Engineer: A lone phenylalanine, next to last in the chain, marks the site on our target, the MIP18 family-like domain-containing protein.

The target sequence is: MDTSEIEAEVIEVLRTCYDPEIPVNIYDLGLIYEVKVEPSGLARVVMTLTSPHCPAAAELPAGVEMKVRCVPGVADAQVEVVWDPPWDPSKLSEAAKLQLGFL

The starting design, a 91-residue minibinder, is: GDDDDELIERVLRQLELQRKRKLSRRQKRRFRRKLRNRRARRKFVRRYRRSRRRRRREAARYARGDPRIYLRIAYRYQRRFTRYVWRNYIQ

Structure prediction before any mutation:
């Protein structure tokens, strides 16, 4: 598989990862800032969290890393948690906006 | 324009998403029939817009910059509105 095909599979895996309190996957919530698969097979995911004080702050990125590592073609996975730019509601996908009533 | 027609169809999709189940053809027809009258439609749209404004305002007020609290409050208010629609238009 080329890197763009692997990136698409990583994104689909991210759609299976959920915020523990809001029943919307983390990709539709706009928590994923970057997905990149290098020719080496290293998958880099840059993401944010909705709160740095949330107990899920440690578990969610680790769970994402484990799932991404299982994608065929991924040799290794790195998940970086960032706080800039700060998340805001404009980052919600259209599907999330519909579900949450912002449309 | 007829953003109102889009809004009405949007509400049907919201109900299906929250139920995790599609509405029947009869339920959709009943909902649309109750909103065929211009006065009833205008009242519904005003209520939706008021609910949306309140949802945004209350979420921003209580969240104090915490996006998760913002989303949780917004979701709670949206569920309240769709429950109202269910009781009054779908049953």
């Amino acid at each position: 598989m080329d890197t763009s095909e692997i990136e698409a599979e990583v994104i689909e895996v991210l759609r299976t990862c959920y915020d523990p309190e809001i029943p919307v996957n983390i990709y539709d919530l706009g928590l994923i800032y970057e997905v990149k698969v290098e020719p080496s097979g290293l998958a880099r995911v840059v993401m944010t969290l909705t709160s740095p004080h949330c107990p899920a702050a440690a578990e969610l990125p680790a769970g994402v890393e484990m799932k991404v590592r299982c994608v065929p073609g991924v040799a290794d996975a790195q998940v970086e948690v960032v706080w800039d730019p700060p998340w805001d509601p404009s980052k919600l996908s259209e599907a999330a906006k519909l579900q949450l009533g912002f449309l | 324009g007829d953003d109102d027609d889009e809004l009405i169809e949007r509400v049907l999709r919201q109900l299906e998403l929250q139920r995790k189940r599609k509405l029947s053809r009869r339920q959709k027809r009943r909902f649309r029939r109750k909103l065929r009258n211009r006065r009833a439609r205008r009242k519904f749209v005003r209520r939706y817009r008021r609910s949306r404004r309140r949802r945004r305002r209350e979420a921003a007020r209580y969240a104090r910059g915490d996006p998760r609290i913002y989303l949780r409050i917004a979701y709670r208010y949206q569920r309240r509105f769709t429950r109202y629609v269910w009781r009054n238009y779908i049953q």

What kind of evidence do we have?

Analyst: Every structure and outcome here is computed, with binding predicted from a model's assessment of the interface and never measured. Each candidate is made from the template, the best design so far, and compared with it.

Engineer: Start with R47A, in binder helix 3. What does the arginine touch?

Analyst: The starting design has no reliable placement on the target, so its contacts are unknown. Predicted binding stays about the same, and the placement remains uncertain.

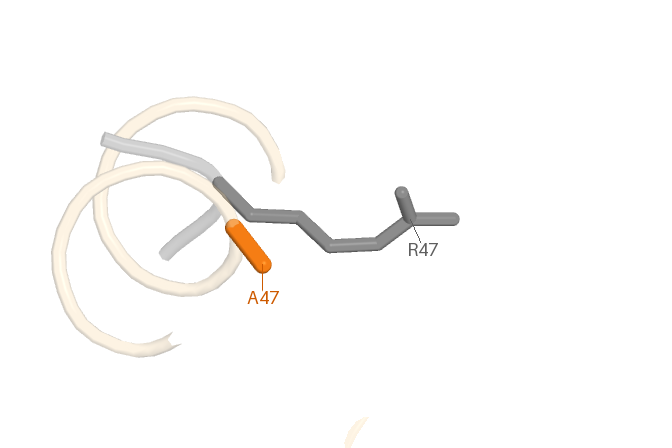
R47A, with the old side chain gray and the new one orange; target residues, blue in close-ups, are too distant to appear. Here and below, any dashes link polar atoms that lie close in one sampled model; the text counts only contacts that most of the models share.

Engineer: What about Q18R in helix 1, where the contacts are equally unknown?

Analyst: It is predicted to leave binding essentially unchanged. The added charge brings no settled position, and the starting design remains the template.

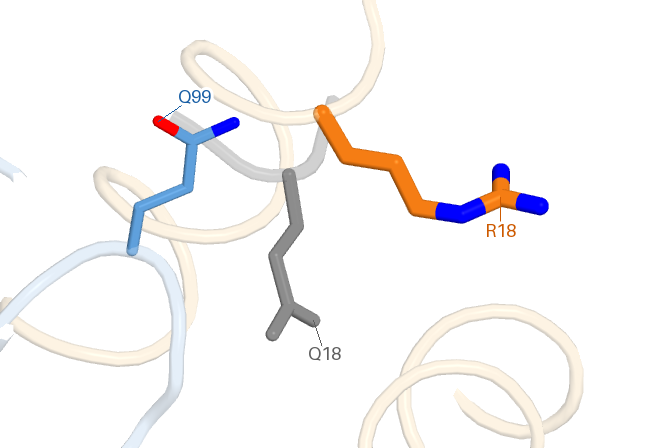
Q18R beside target Q99.

Engineer: R55W/Y70F/R72V makes helices 3 and 4 more hydrophobic, again with no known contacts to lose. What happens?

Analyst: This is predicted to strengthen binding, and it becomes the template. The binder now has a defined position: F70 rests against target F102, W55 grazes that same ring, and V72 meets target I22. Covering these nonpolar side chains probably anchors the binder, though no single change can take the credit.

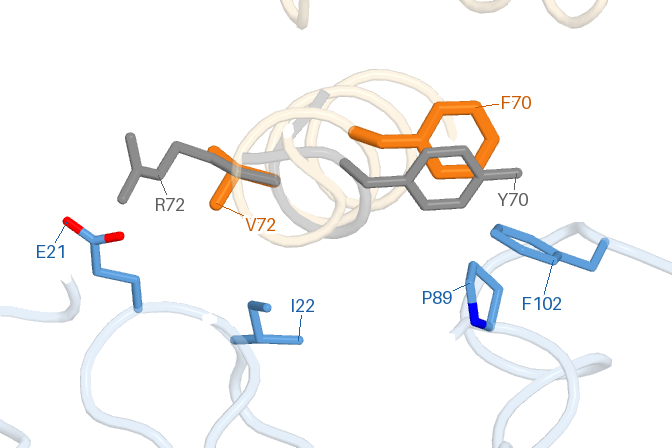
Y70F and R72V with target E21, I22, P89 and F102.

Engineer: In helix 3, Y48 just brushes target L103. How does Y48L do?

Analyst: Predicted binding is much the same, so Y48 stays. Leucine finds no lasting contact. Binder Q14 and L17 gain packing on the target while Q14 and K20 lose hydrogen bonds, which may be an even trade.

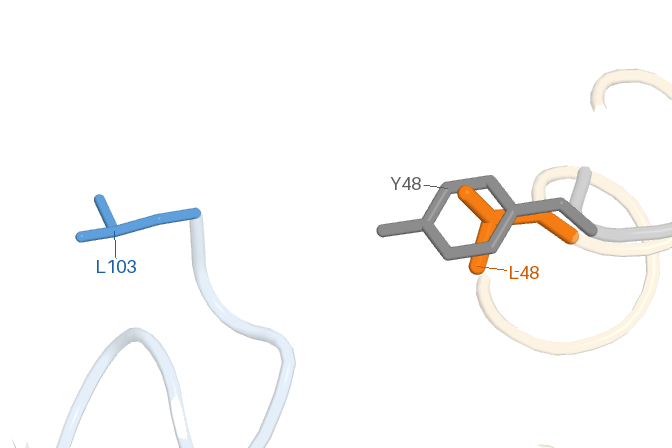
Y48L near target L103.

Engineer: Q78, in helix 4, lies against target L100 and G101. What does Q78W do?

Analyst: It is predicted to weaken binding, and the binder can no longer be placed reliably. An indole may be too bulky so close to the target's backbone.

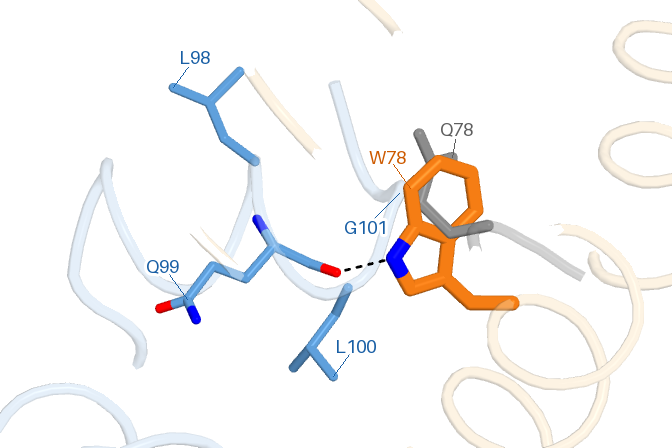
Q78W with target L98, Q99, L100 and G101.

Engineer: On the same helix, L71 touches target I22 and W87. And L71Y?

Analyst: That gives a poorer predicted binder, also without a dependable position. Plausibly this hydrophobic patch cannot accommodate a rigid ring tipped with a hydroxyl.

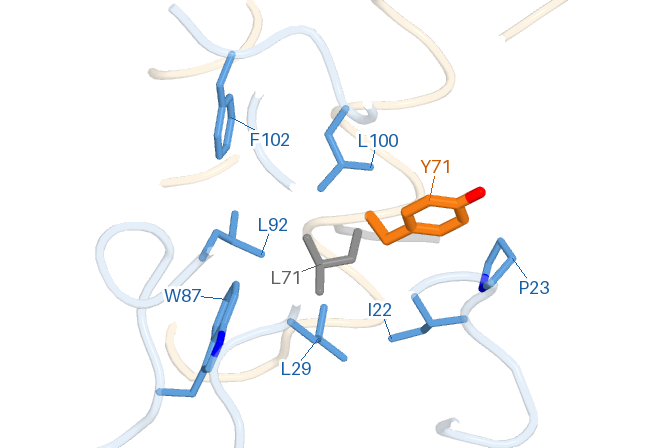
L71Y among target I22, W87, L92, L100 and F102.

Engineer: Q14, in helix 1, packs against target L98 and hydrogen-bonds to its backbone. What comes of Q14A?

Analyst: It is predicted to improve binding greatly and is carried forward. Alanine still touches target L98. Binder L17 and Q18 gain packing on target A95 and Q99 respectively, and binder R52 bonds to the backbone of target L100. The smaller side chain probably lets helix 1 settle against the target's helix. That apparently outweighs the lost bond at position 14, along with binder R68's lost salt bridge to target D19 and hydrogen bond to target T50.

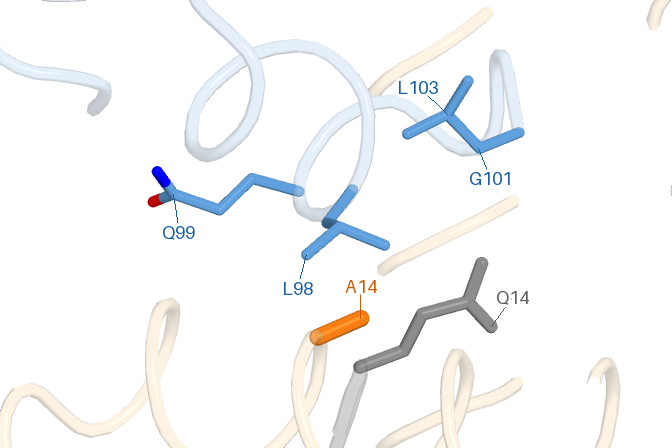
Q14A with target L98, Q99, G101 and L103.

Engineer: Consider R68I/V72Y/Y75W in helix 4. R68 contacts target E21, T50 and S51, with a salt bridge to the glutamate. V72 skims target E21 and I22, and Y75 covers target P23, V24 and L100.

Analyst: The combination is predicted to impair binding. I68 loses the salt bridge and target S51, W75 loses target V24, and Y72 adds nothing. Those losses may explain it, even though binder L71 now reaches target F102.

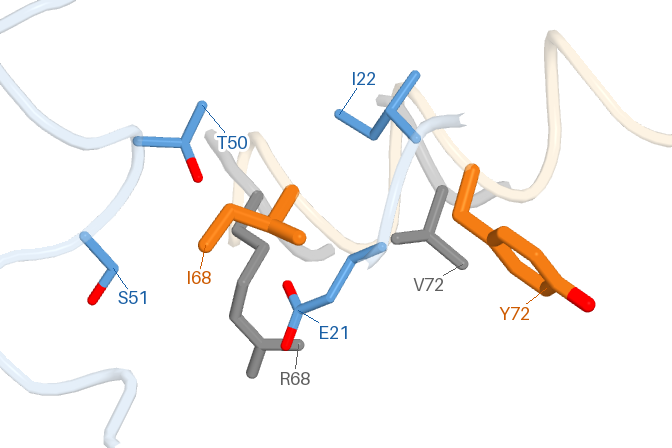
R68I and V72Y with target E21, I22, T50 and S51.

Engineer: Further along helix 4, R83 has no stable partner on the target. Does R83N matter?

Analyst: Predicted binding holds level, and the template stays. Asparagine has no partner either, so the position seems to lie outside the interface, although binder R52 shifts its backbone bond from target L100 to L103.

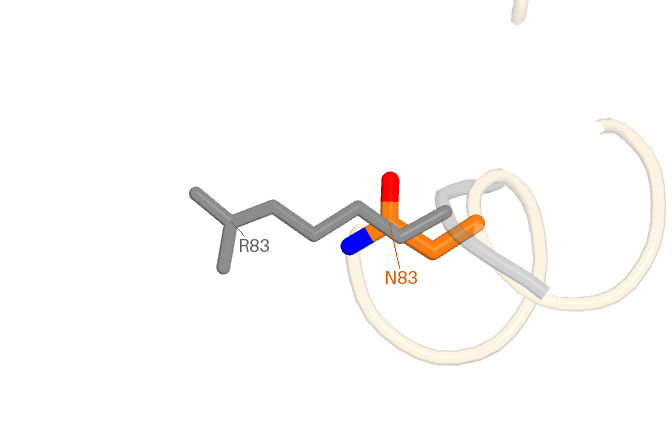
R83N, with no target residue near enough to draw.

Engineer: How about L71M/A74W/Y75M? L71 sits on target I22 and W87, A74 on target F102, and Y75 on target P23, V24 and L100.

Analyst: It is a far poorer predicted binder. M71 reaches more of the target and W74 bonds to the backbone of target L100, but binder R10, A14 and L17 lose their respective contacts with target L103, L98 and A95. M75 also gives up target V24. Extra bulk on helix 4 may lever helix 1 out of place.

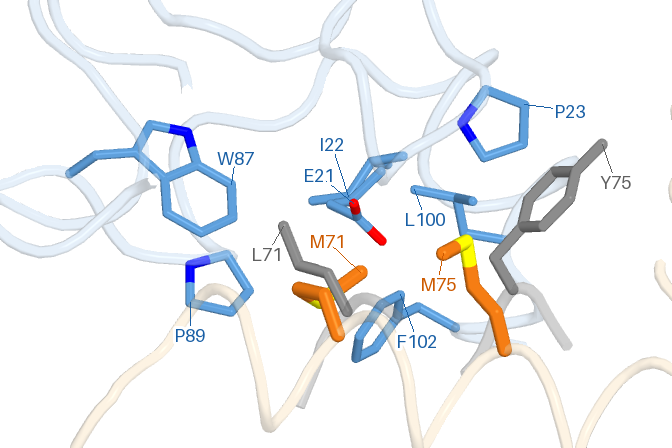
L71M and Y75M with target I22, P23, W87, L100 and F102.

Engineer: Take Y48L/A74M/Q78K. Y48 grazes target G101 and L103, and A74 meets target F102. Q78 bonds to the backbone of target L98 and lies along target Q99 to G101.

Analyst: Binding is predicted to weaken. M74 trades target F102 for G101, K78 moves its bond to target Q99, and binder Q18 loses its hold on that residue. New contacts, including a salt bridge from binder R10 to target E94, apparently fail to compensate. Y48L was neutral on an earlier template, which casts suspicion on the other two changes.

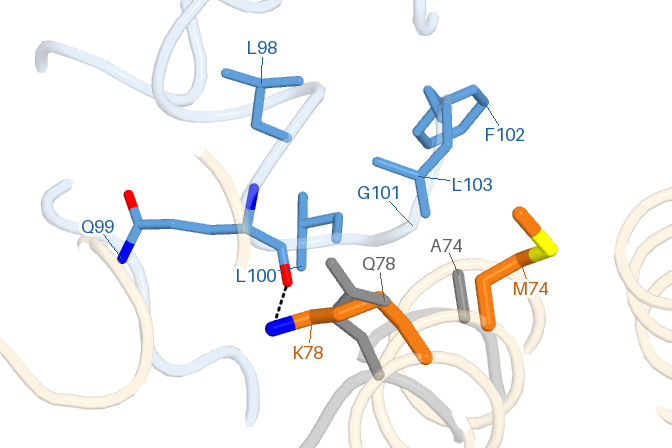
Q78K and A74M along target L98 to L103.

Engineer: In helix 3, R52 bonds to the backbone of target L100 and touches target G101. What of R52F/A74K/Y75I, which also alters the side chains on target F102 and P23?

Analyst: It is predicted to impair binding severely, leaving no trustworthy placement and so no contacts to explain why. Phenylalanine's side chain cannot make arginine's hydrogen bond, and lysine may suit a nonpolar spot badly.

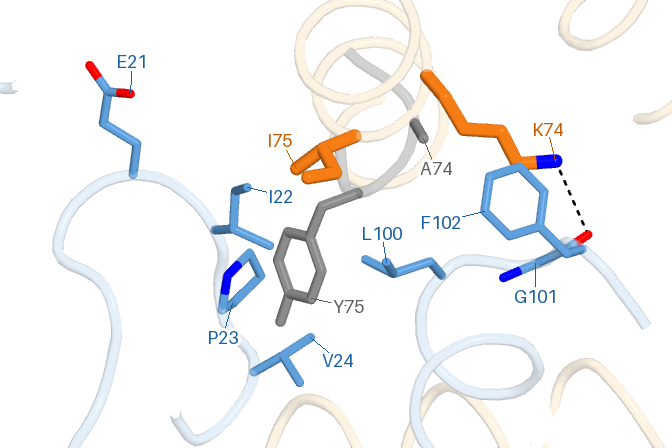
Y75I and A74K with target P23, V24, L100 and F102.

Engineer: R13 and A14 both lean on target L98, while R52 holds target L100 and G101. How does R13L/A14S/R52N fare?

Analyst: Predicted binding is much weaker. L13 still touches target L98 and S14 bonds to its backbone, but N52 makes no steady contact, probably because it is too short. Serine also restores polarity where removing it helped, though these effects cannot be separated.

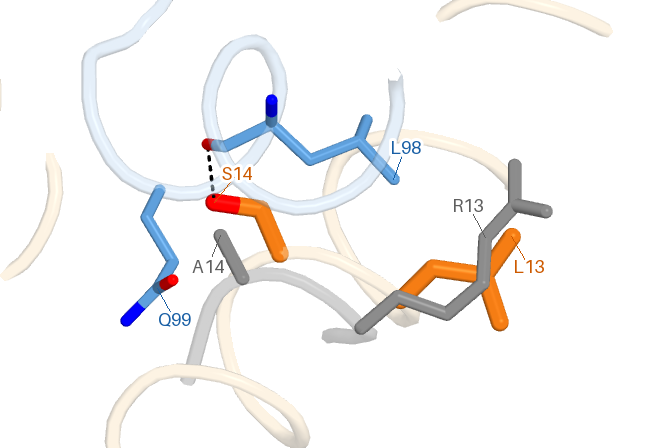
A14S and R13L beside target L98 and Q99.

Engineer: And R10K/K20T/L71F? R10, in helix 1, touches target L98 and L103, loop residue K20 touches target Y18, and L71 has target I22 and W87.

Analyst: This is predicted to weaken binding sharply. K10 keeps both partners, but T20 loses target Y18, and F71 leaves target I22 for P89, L92 and F102 while keeping W87. Together with L71Y, this suggests that rings fit position 71 poorly, although the other changes may contribute.

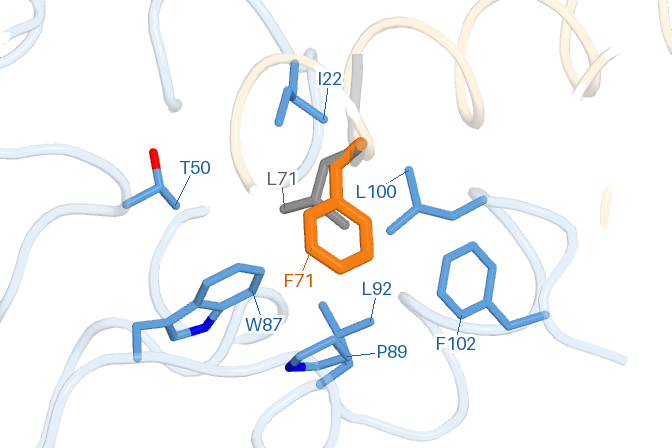
L71F among target I22, W87, P89, L92 and F102.

Engineer: R68L replaces the arginine that pairs with target E21 and touches target T50 and S51. What does it do alone?

Analyst: It makes a poorer predicted binder. Leucine keeps those neighbours and adds target I22, but cannot form the salt bridge. Covering a carboxylate without offering a polar partner is the likely cost.

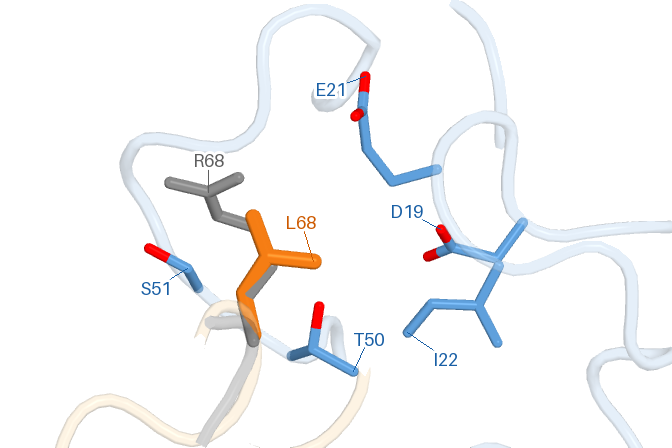
R68L with target D19, E21, I22, T50 and S51.

Engineer: What about R68H, starting from those same arginine contacts?

Analyst: Histidine is predicted to strengthen binding and enters the template. It hydrogen-bonds to target E21 and T50 and packs against both, as well as target I22 and C54. The salt bridge thus seems dispensable when a compact ring supplies both polar bonds and close packing.

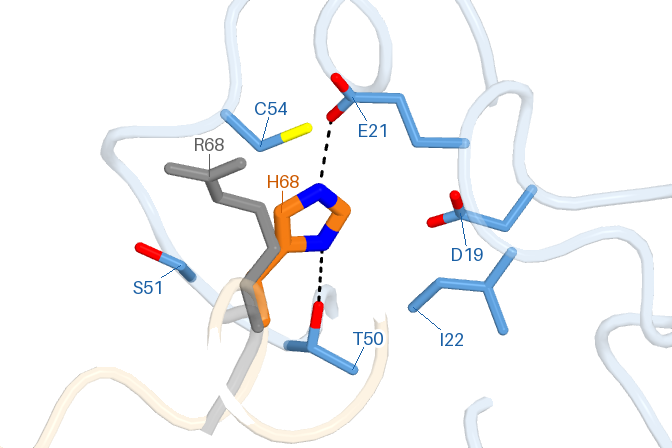
R68H with target E21, I22, T50 and C54.

Engineer: Y75 spans target P23, V24 and L100. What follows from Y75G?

Analyst: The change is predicted to impair binding. Glycine only brushes target L100, and binder V72 and K20 lose target I22 and Y18 respectively. Binder R79 reaches target P23, but probably cannot replace the ring's broad surface. Glycine may also loosen the helix.

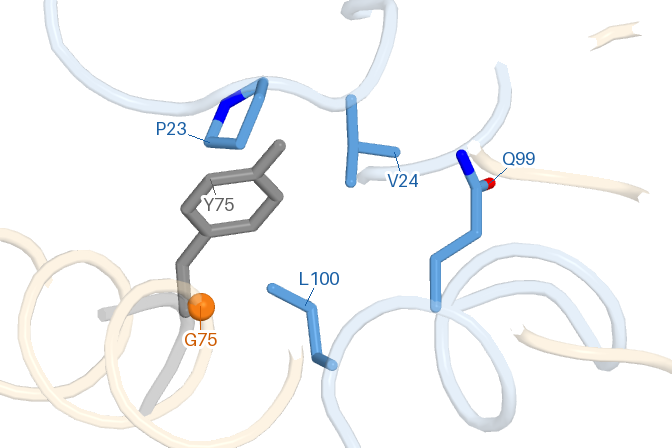
Y75G with target P23, V24, Q99 and L100.

Engineer: In K20W/H68M/F70V, the outgoing residues touch target Y18, bond to target E21 and T50, and rest on target F102, in that order. What is the result?

Analyst: A much poorer predicted binder. W20 moves to target P23, M68 lacks the hydrogen bonds, and V70 meets target F102 with a smaller side chain. The lost polarity at position 68 echoes R68L and may be part of the cause.

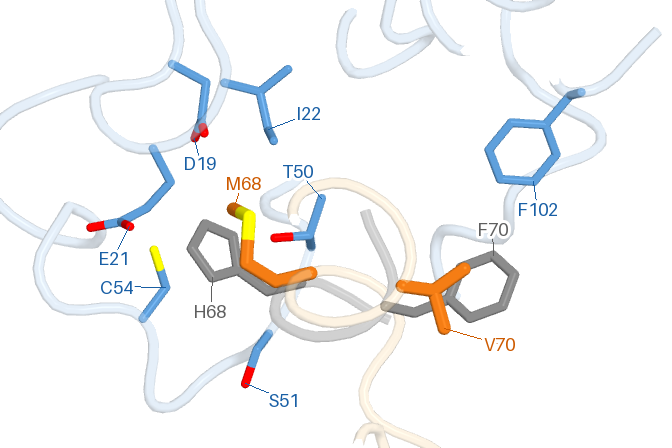
H68M and F70V with target E21, T50, C54 and F102.

Engineer: How does Q18H/H68N/Q78H compare? Q18 bonds to the backbone of target Q99, H68 to target E21 and T50, and Q78 to the backbone of target L98.

Analyst: Binding is predicted to weaken greatly. H78 preserves its contacts, but H18 loses target Q99, and N68 keeps the hydrogen bonds without histidine's packing. Either loss could matter, and hydrogen bonds alone may be insufficient at position 68.

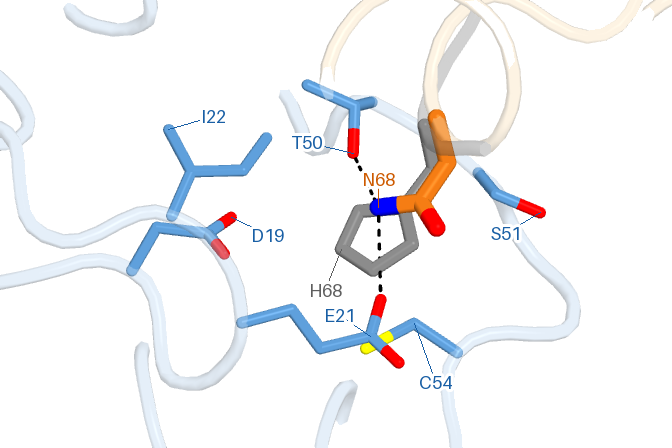
H68N with target E21, I22, T50 and C54.

Engineer: Which design comes out best overall?

Analyst: The one carrying Q14A/R55W/R68H/Y70F/R72V. It is a far better predicted binder than the start, with a confidently modelled interface.

Its sequence is: GDDDDELIERVLRALELQRKRKLSRRQKRRFRRKLRNRRARRKFVRRYRRSRRRWRREAARYARGDPHIFLVIAYRYQRRFTRYVWRNYIQ

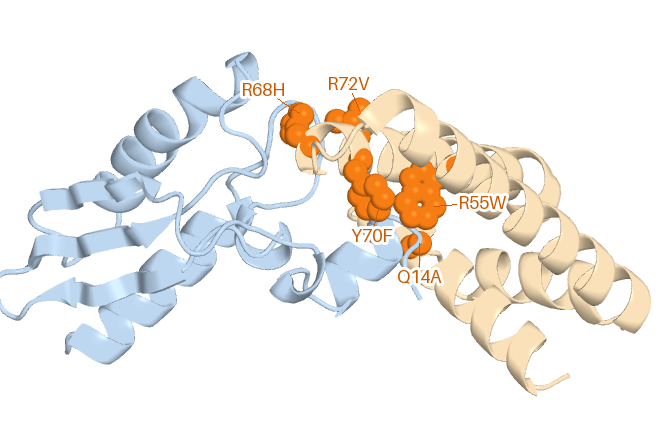
The whole final complex, with the target pale blue, the binder pale orange and side chains that differ from the start as orange spheres.

Engineer: So what does this target want from a binder?

Analyst: The predictions favor a hydrophobic centre. Binder W55, F70 and a small A74 gather around target F102. Aliphatic L71 and V72 cover target I22, with L71 and P67 on target W87, and the ring of binder Y75 spans target P23, V24 and L100. On helix 1, they favor a small nonpolar residue at position 14, joined by R10, R13 and L17 around target L98.

Around that centre, they favor polar side chains that also pack: histidine at binder position 68 for target E21 and T50, and binder Q18, R52 and Q78 for the target backbone from L98 to G101.

Single changes argue against leucine at binder position 68, tyrosine at 71, glycine at 75 and tryptophan at 78. Combined changes argue, less certainly, against enlarging A74 or shortening R52. Extra contacts in one place can accompany weaker predicted binding, so the fit of helices 1 and 4 is best judged together.